# Fitting a nanobody to ribosomal protein bL17

How can a binder cover a hydrophobic patch while accommodating the charges around it? That is the problem posed by a helical surface of bacterial large ribosomal subunit protein bL17, where nonpolar side chains lie among lysines, arginine and glutamates.

Target sequence: MRHQKKKVTLDRKKAPREALLKNLTASVILYEKVKTTRAKAKAVQPLVEKMITLGKKGTLTARRELLSFLPTENPVKKIMEDLGKRYAGRTGGYTRIIKLGTRQGDAAEMVTIELV

Starting nanobody (VHH), 123 residues: EVQLVESGGGLVQPGGSLTLSCAASGFFFGLRGMAWYRQAPGKKRELVAGITWNGDTKYMDSVKGRFTISRDNAKNSVYLQMNSLRAEDTAVYYCATARGGIGIVTLPRVNLWGQGTLVTVSS

Modelled complex:
Amino acid sequence: MRHQKKKVTLDRKKAPREALLKNLTASVILYEKVKTTRAKAKAVQPLVEKMITLGKKGTLTARRELLSFLPTENPVKKIMEDLGKRYAGRTGGYTRIIKLGTRQGDAAEMVTIELV
Amino acid sequence: EVQLVESGGGLVQPGGSLTLSCAASGFFFGLRGMAWYRQAPGKKRELVAGITWNGDTKYMDSVKGRFTISRDNAKNSVYLQMNSLRAEDTAVYYCATARGGIGIVTLPRVNLWGQGTLVTVSS
Repeated sequence: MRHQKKKVTLDRKKAPREALLKNLTASVILYEKVKTTRAKAKAVQPLVEKMITLGKKGTLTARRELLSFLPTENPVKKIMEDLGKRYAGRTGGYTRIIKLGTRQGDAAEMVTIELV
Repeated sequence: EVQLVESGGGLVQPGGSLTLSCAASGFFFGLRGMAWYRQAPGKKRELVAGITWNGDTKYMDSVKGRFTISRDNAKNSVYLQMNSLRAEDTAVYYCATARGGIGIVTLPRVNLWGQGTLVTVSS
């Protein structure tokens, strides 16, 4: 019994992490400012920046890739119709991470990730 | 016109090495998890190695320490370095991905396969 519980938890962490990263990416795009752990923000930051770069291309291929990645249509629309235009004159650096301190309990370093 | 094209298979002796390559086209490679699968005659296709969009890897137990998966996003390519090859490594090797998948690509989620490259390990 104990050995099976340990195996199950190790293998299943990867599937929740993918869904978490997709949802967090969508939240950063939609709400433009999100509080999370430093580890999650570092993981999602390049995803958000790649999504905005795709939106700047404005192509059907870019839209289709965004639709395959993001969980709903609203963040895709915002990227294609707003953020791509908003950052047209900027070559990267669309997000920043601001330290907030450590969370009690698990001592996770907390940050805000936000659009610039 | 979405494609995965494998190359680098061939005949090698036990203990030998091969590098497999998979060139991807028609999709945004940098966001996709990629994987190598293999299928020996009469057996099910099985995961050999996977790599996430950001470089985390997973290996089947029998290849750990012998095989290395890597990716080059500038060339839209994924590689499998196979060292210390054994007869049981003989199979057709397939490159695989899943639409919208950033993590380790599991068999039920694969929706794009290459045509495969044959690796034969024999004296």

Nothing here is measured: all structures and outcomes are computed predictions. Residues are numbered sequentially along each chain, not by an antibody scheme. Each candidate mutates one of the binder's recognition loops (CDRs) and is compared with the template, the best design so far.

## 1. p.Ile102Arg

The starting binder has no reliable placement on the target, so its CDR3 residue Ile102 has no assignable contacts. Does p.Ile102Arg push predicted affinity up or down?

Down. The candidate cannot be placed reliably either, which makes this comparison, like any between two unplaced designs, tentative. The template stays.

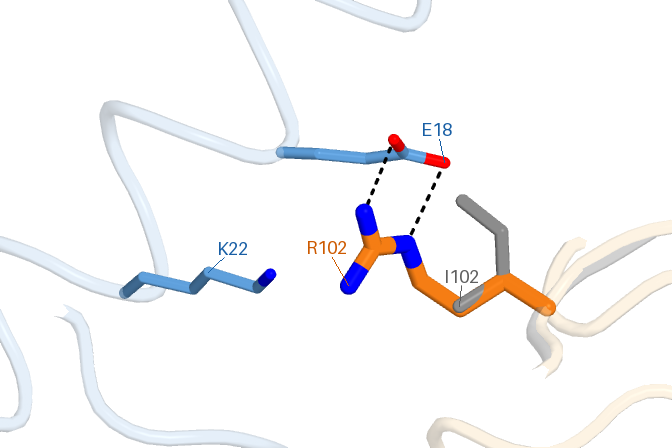
Binder mutation p.Ile102Arg, with the old binder laid onto the new pose, shows the old side chain in gray, the new in orange and target Glu18 and Lys22 in blue. The close-ups each come from a single predicted structure, whose polar contacts are dashed; some don't hold up in repeat predictions, and the text doesn't count them.

## 2. p.Gly101Tyr

Binder Gly101, in CDR3, has no established partners. Would you keep p.Gly101Tyr or drop it?

Drop it; predicted binding suffers. The pose remains uncertain. Tyrosine adds bulk and restricts the backbone, but no contacts show whether either matters.

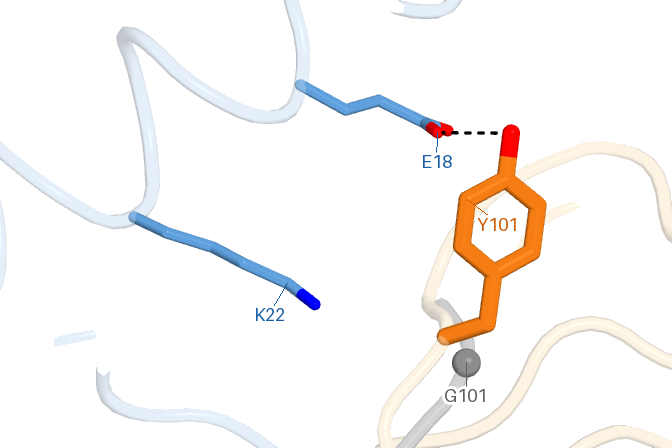
Mutation p.Gly101Tyr is shown with target Glu18 and Lys22.

## 3. p.Phe27Tyr

What binder Phe27 touches from CDR1 is unclear. What consequence does p.Phe27Tyr, which adds a hydroxyl, have for modelled binding?

It is predicted to weaken, and the template stays. With the placement unresolved, the loss has no structural explanation.

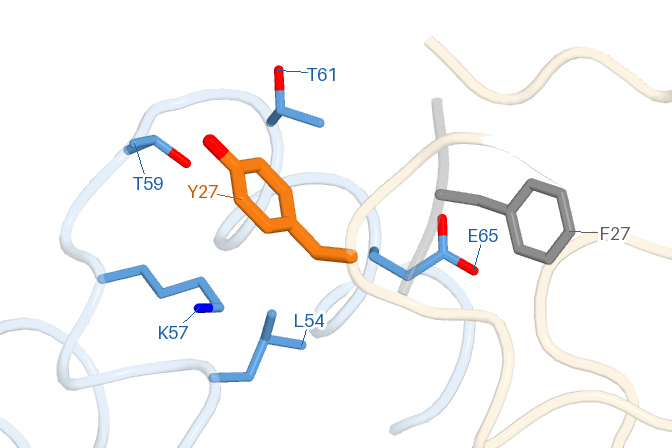
Mutation p.Phe27Tyr is shown with target Leu54, Lys57, Thr59, Thr61 and Glu65.

## 4. p.Arg32Lys

Binder Arg32, in CDR1, has no dependable contacts in the template. Does p.Arg32Lys enhance predicted binding?

No, it reduces predicted binding despite preserving the positive charge. No trustworthy pose emerges to explain why, and arginine stays.

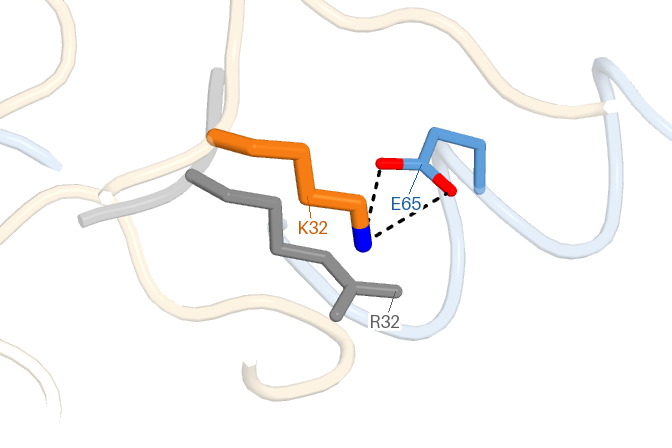
Mutation p.Arg32Lys is shown with target Glu65.

## 5. p.Gly30Arg

The target neighbours of binder Gly30, in CDR1, are undetermined. Does p.Gly30Arg hurt modelled binding?

Yes, it is predicted to hurt, so the template is unchanged. The long, charged side chain has no partner that can be named with confidence.

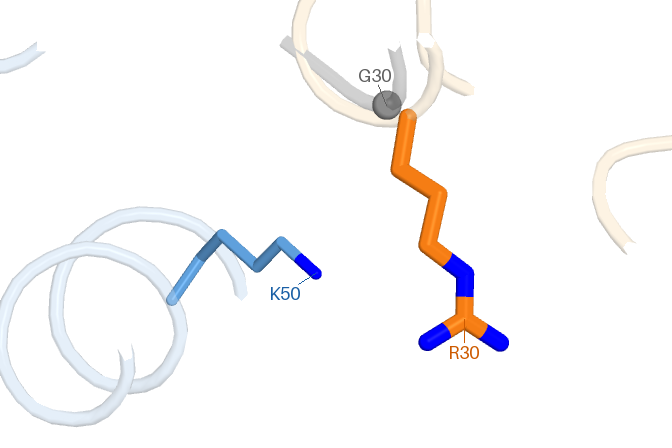
Mutation p.Gly30Arg is shown with target Lys50.

## 6. p.Leu31Phe

Binder Leu31, in CDR1, has no settled position against the target. Would you expect p.Leu31Phe to move affinity up or down?

Down, in the prediction, and leucine stays. The pose is still doubtful, so a poor fit for the larger ring is only a guess.

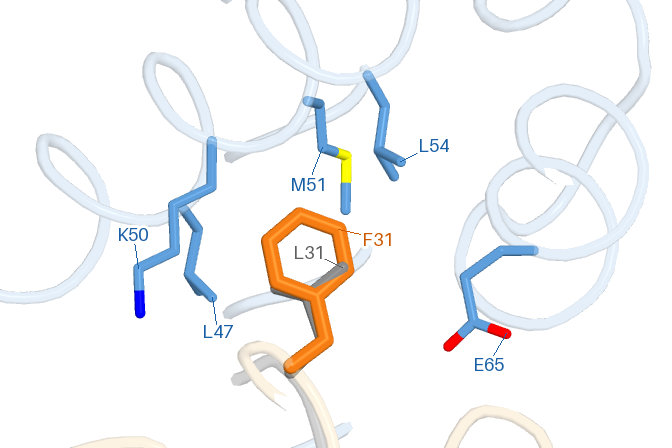
Mutation p.Leu31Phe is shown with target Leu47, Lys50, Met51, Leu54 and Glu65.

## 7. p.Ile102Asn

The contacts of binder Ile102 in CDR3 remain undefined. Should p.Ile102Asn be kept or dropped?

Dropped; computed binding suffers, again without a credible pose. Both arginine and asparagine fare worse than isoleucine, which may reflect a preference for a nonpolar side chain.

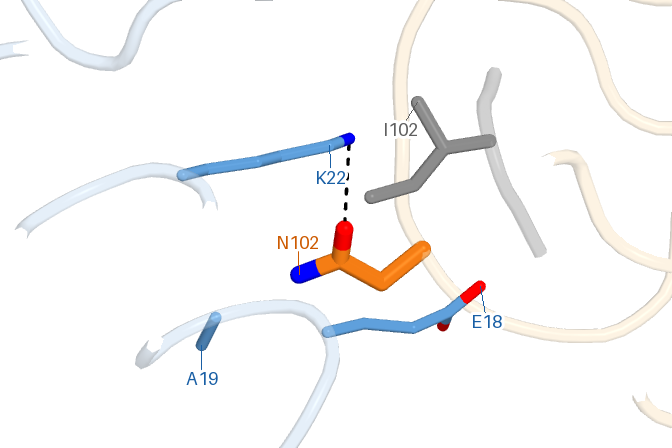
Mutation p.Ile102Asn is shown with target Glu18, Ala19 and Lys22, the old binder laid onto the new pose.

## 8. p.Trp53Met

Binder Trp53 sits in CDR2, with no firm contacts. What does p.Trp53Met do to predicted binding?

Predicted binding becomes weaker, and the template stays. Exchanging the broad ring for a flexible chain leaves the placement uncertain and the cause unknown.

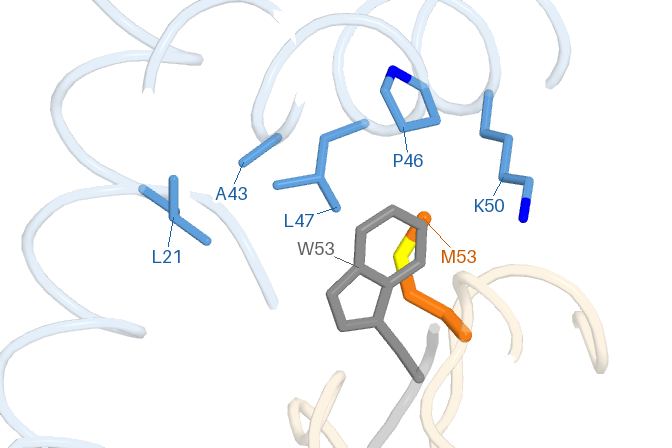
Mutation p.Trp53Met is shown with target Leu21, Ala43, Pro46, Leu47 and Lys50.

## 9. p.Phe27Lys

Binder Phe27 in CDR1 still lacks identifiable partners. Does p.Phe27Lys enhance modelled binding?

No, modelled binding falls, and phenylalanine stays. The complex remains poorly defined, though the losses with tyrosine and lysine suggest that added polarity is unwelcome here.

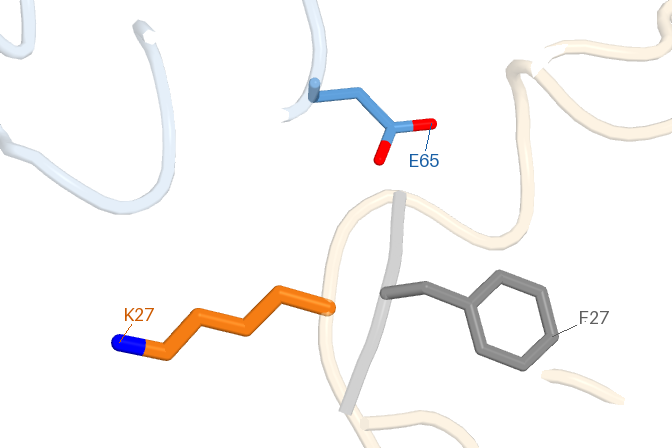
Mutation p.Phe27Lys is shown with target Glu65.

## 10. p.Trp53Phe

Binder Trp53 in CDR2 has no contacts that can be trusted. Does p.Trp53Phe hurt predicted binding?

No, it is predicted to help greatly, and this candidate becomes the template. The binder now adopts a credible pose, with Phe53 against target Pro46, Leu47 and Lys50. Proline, leucine and the hydrocarbon stem of lysine offer a nonpolar surface. A single rigid ring plausibly fits it where tryptophan is too large and methionine too flexible.

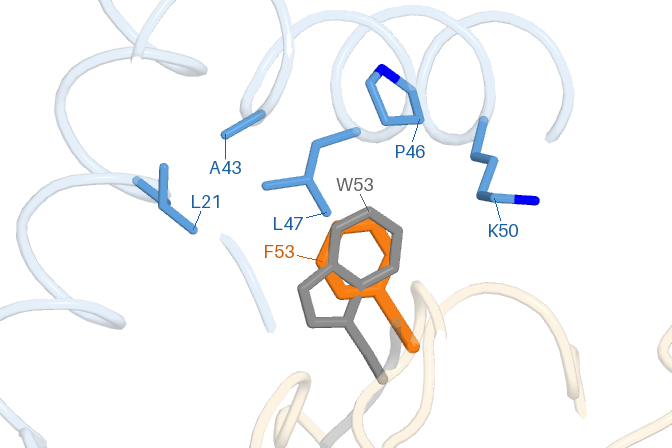
Mutation p.Trp53Phe is shown with target Leu21, Ala43, Pro46, Leu47 and Lys50.

## 11. p.Gly30Gln

In the new template, binder Gly30 in CDR1 just grazes target Lys50. In your opinion, does p.Gly30Gln push predicted affinity up or down?

Up, and the template now carries p.Gly30Gln + p.Trp53Phe. Gln30 itself only brushes Lys50, but binder Phe28 gains packing against that lysine. The benefit may therefore be indirect, with the replacement of flexible glycine settling the loop. The earlier loss with arginine comes from a different, unplaced template and is hard to compare.

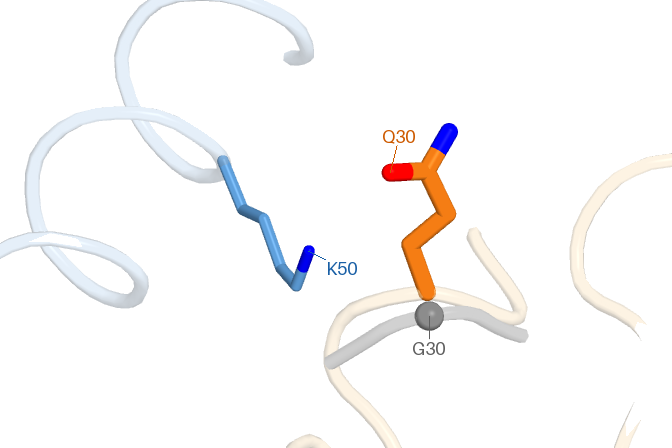
Mutation p.Gly30Gln is shown with target Lys50.

## 12. p.Leu31Val

Binder Leu31 in CDR1 now nestles against target Lys50, Met51 and Phe69. Would you keep p.Leu31Val or drop it?

Drop it; predicted binding suffers badly. Val31 still meets Lys50 and Phe69 but loses Met51, and binder Phe28 loses its packing on Lys50. Valine is probably too short to fill a space that suits leucine's shape.

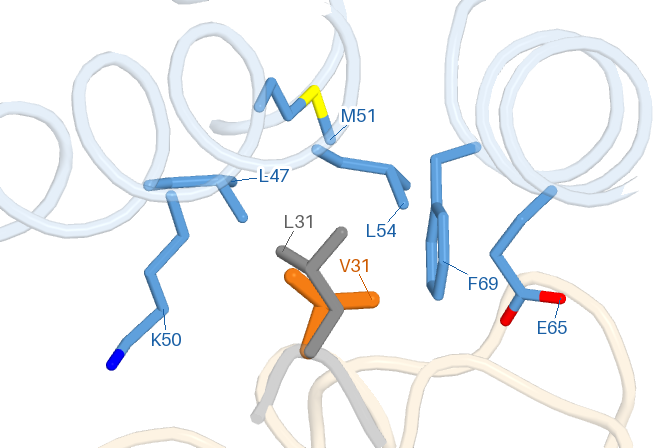
Mutation p.Leu31Val is shown with target Leu47, Lys50, Met51, Leu54, Glu65 and Phe69.

## 13. p.Arg99Phe

Binder Arg99, in CDR3, hydrogen-bonds to the backbone of target Arg64 and rests against Ser68. What consequence does p.Arg99Phe have for computed binding?

It is predicted to weaken, so arginine stays. Phe99 retains the Ser68 contact, but its ring cannot donate the hydrogen bond. That loss, or placing a hydrophobic ring in polar surroundings, may account for the decline.

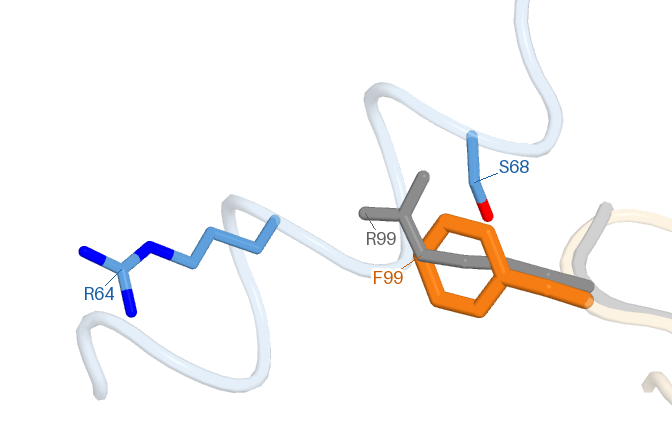
Mutation p.Arg99Phe is shown with target Arg64 and Ser68.

## 14. p.Leu31Asn

Binder Leu31 links CDR1 to target Lys50, Met51 and Phe69. Does p.Leu31Asn enhance predicted binding?

No, predicted binding falls sharply, and leucine stays. The binder no longer has a dependable pose. Asparagine is close to leucine in size, so its polar amide probably suits the methionine and phenylalanine surface poorly.

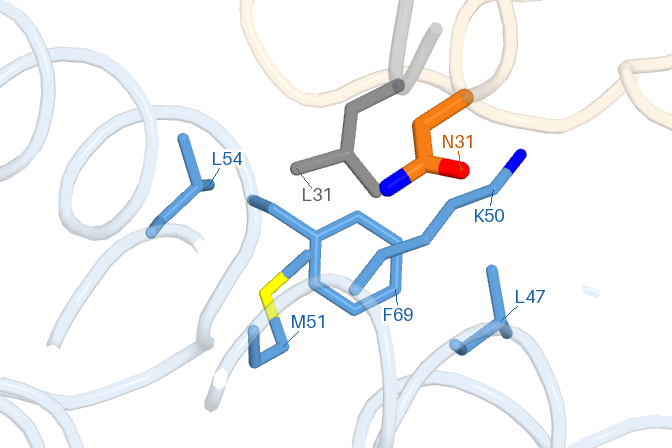
Mutation p.Leu31Asn is shown with target Leu47, Lys50, Met51, Leu54 and Phe69.

## 15. p.Phe27Asn

Binder Phe27, in CDR1, makes only glancing contact with target Glu65. Does p.Phe27Asn hurt modelled binding?

Yes, the predicted damage is severe, and the template stays. The placement becomes unreliable. So faint a contact does not explain the loss; perhaps the ring supports the loop's own fold.

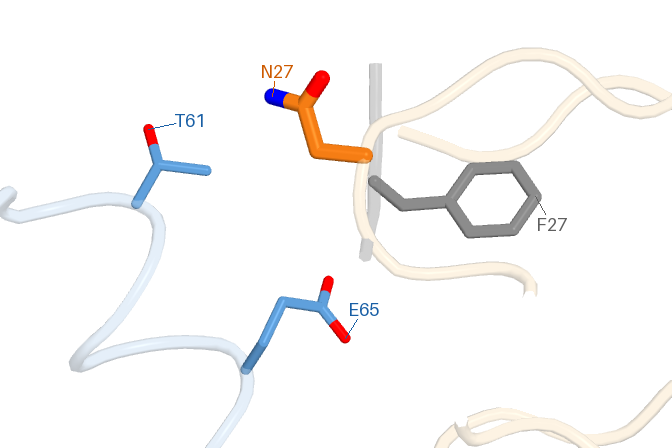
Mutation p.Phe27Asn is shown with target Thr61 and Glu65.

## 16. p.Leu31Tyr

Binder Leu31 in CDR1 lies against target Lys50, Met51 and Phe69. Which way would you expect p.Leu31Tyr to push affinity?

Far down, in the prediction, so leucine stays. No convincing pose survives. Tyrosine may be too bulky, and together with phenylalanine, valine and asparagine it suggests that both shape and nonpolar character matter here.

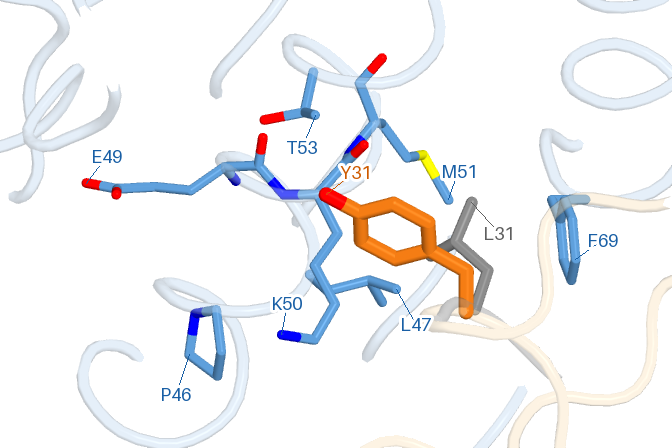
Mutation p.Leu31Tyr, laid onto the earlier design's pose, is shown with target residues including Leu47, Lys50, Met51 and Phe69.

## 17. p.Gly101Ser

Binder Gly101, in CDR3, lightly brushes target Glu18 and Phe69. Would you keep p.Gly101Ser or drop it?

Either way; predicted binding hardly shifts, and the template retains glycine. Ser101 makes the same marginal contacts, so a small side chain seems to be tolerated without adding anything.

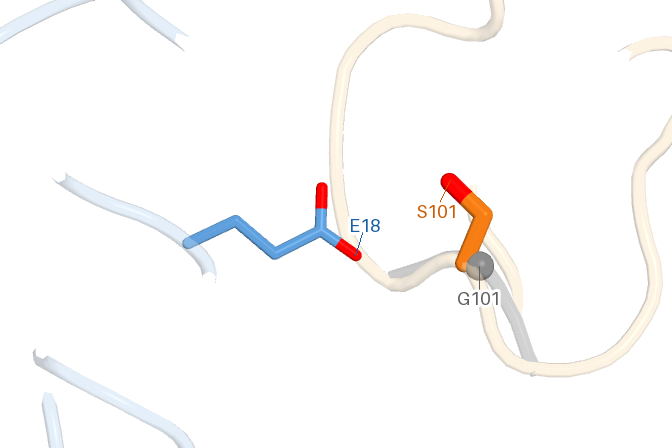
Mutation p.Gly101Ser is shown with target Glu18.

## 18. p.Phe27Pro

Binder Phe27 in CDR1 scarcely reaches target Glu65. What does p.Phe27Pro mean for computed binding?

It is predicted to become much weaker, and phenylalanine stays. The binder cannot be positioned with confidence. Proline removes the aromatic ring and constrains the backbone, and losses with every replacement tried suggest that Phe27 helps shape CDR1.

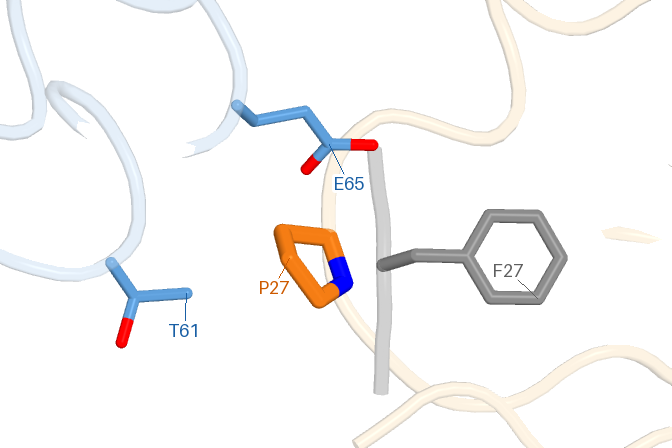
Mutation p.Phe27Pro, laid onto the earlier design's pose, is shown with target Thr61 and Glu65.

## 19. p.Arg32His

Binder Arg32, in CDR1, forms a salt bridge with target Glu65 and leans on Phe69. Does p.Arg32His enhance predicted binding?

No, predicted binding is essentially unaltered, and the template retains arginine. His32 keeps the Phe69 contact without the salt bridge, while binder Arg99 loses its contacts with target Arg64 and Ser68. These losses do not explain an even result. They suggest that those contacts are dispensable, and caution against blaming p.Arg99Phe's decline on the hydrogen bond alone.

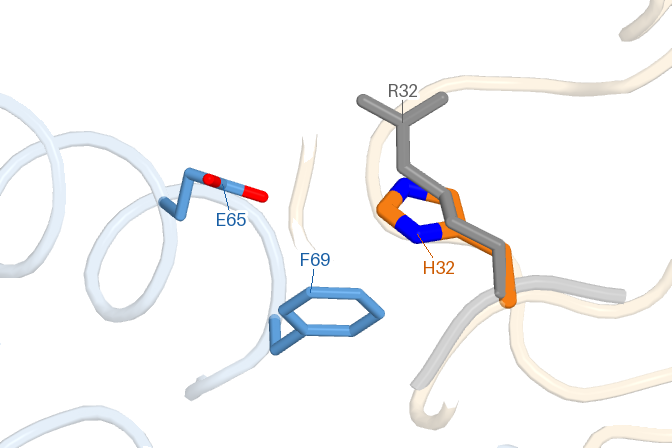
Mutation p.Arg32His is shown with target Glu65 and Phe69.

## The resulting design

The best design carries p.Gly30Gln + p.Trp53Phe. It is predicted to bind far better than the start, with moderate confidence in the modelled interface.

Final sequence: EVQLVESGGGLVQPGGSLTLSCAASGFFFQLRGMAWYRQAPGKKRELVAGITFNGDTKYMDSVKGRFTISRDNAKNSVYLQMNSLRAEDTAVYYCATARGGIGIVTLPRVNLWGQGTLVTVSS

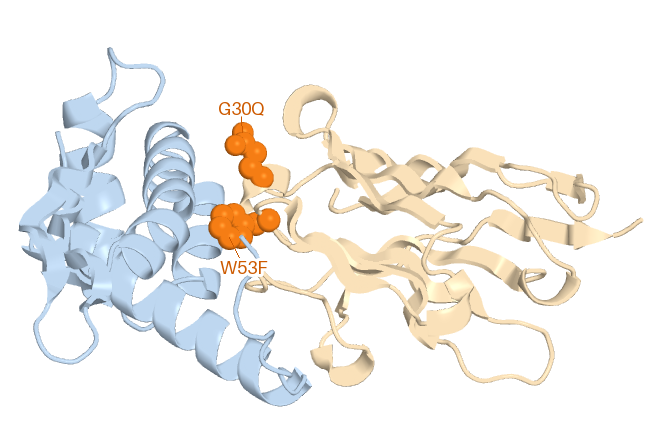
The whole final complex shows the target in pale blue and the binder in pale orange, with binder Gln30 and Phe53 side chains as orange spheres.

## What this target wants from a binder

The predictions favor closely sized hydrophobic side chains on the target's nonpolar patch. Binder Phe53 covers target Pro46, Leu47 and Lys50, while binder Leu31 meets target Lys50, Met51 and Phe69. Binder Phe28 lies against target Lys50, Leu54 and Lys57, and binder Ile102 against target Glu18, Lys22, Leu47 and Phe69, though neither is varied in a well-placed template. Binder Phe27 and Gln30 are also favored, perhaps for shaping CDR1.

Polar contacts surround this packing. Backbone hydrogen bonds join binder Gly100 to target Lys22, binder Ile102 and Gly103 to target Glu18, and binder Phe28 to target Glu65. In the binder, position 99 prefers arginine to phenylalanine, position 32 accepts arginine or histidine, and position 101 accepts glycine or serine.

The predictions argue against shortening, enlarging or adding polarity to binder Leu31, against tryptophan or methionine at position 53, and against replacing Phe27 merely because it makes so little contact with the target.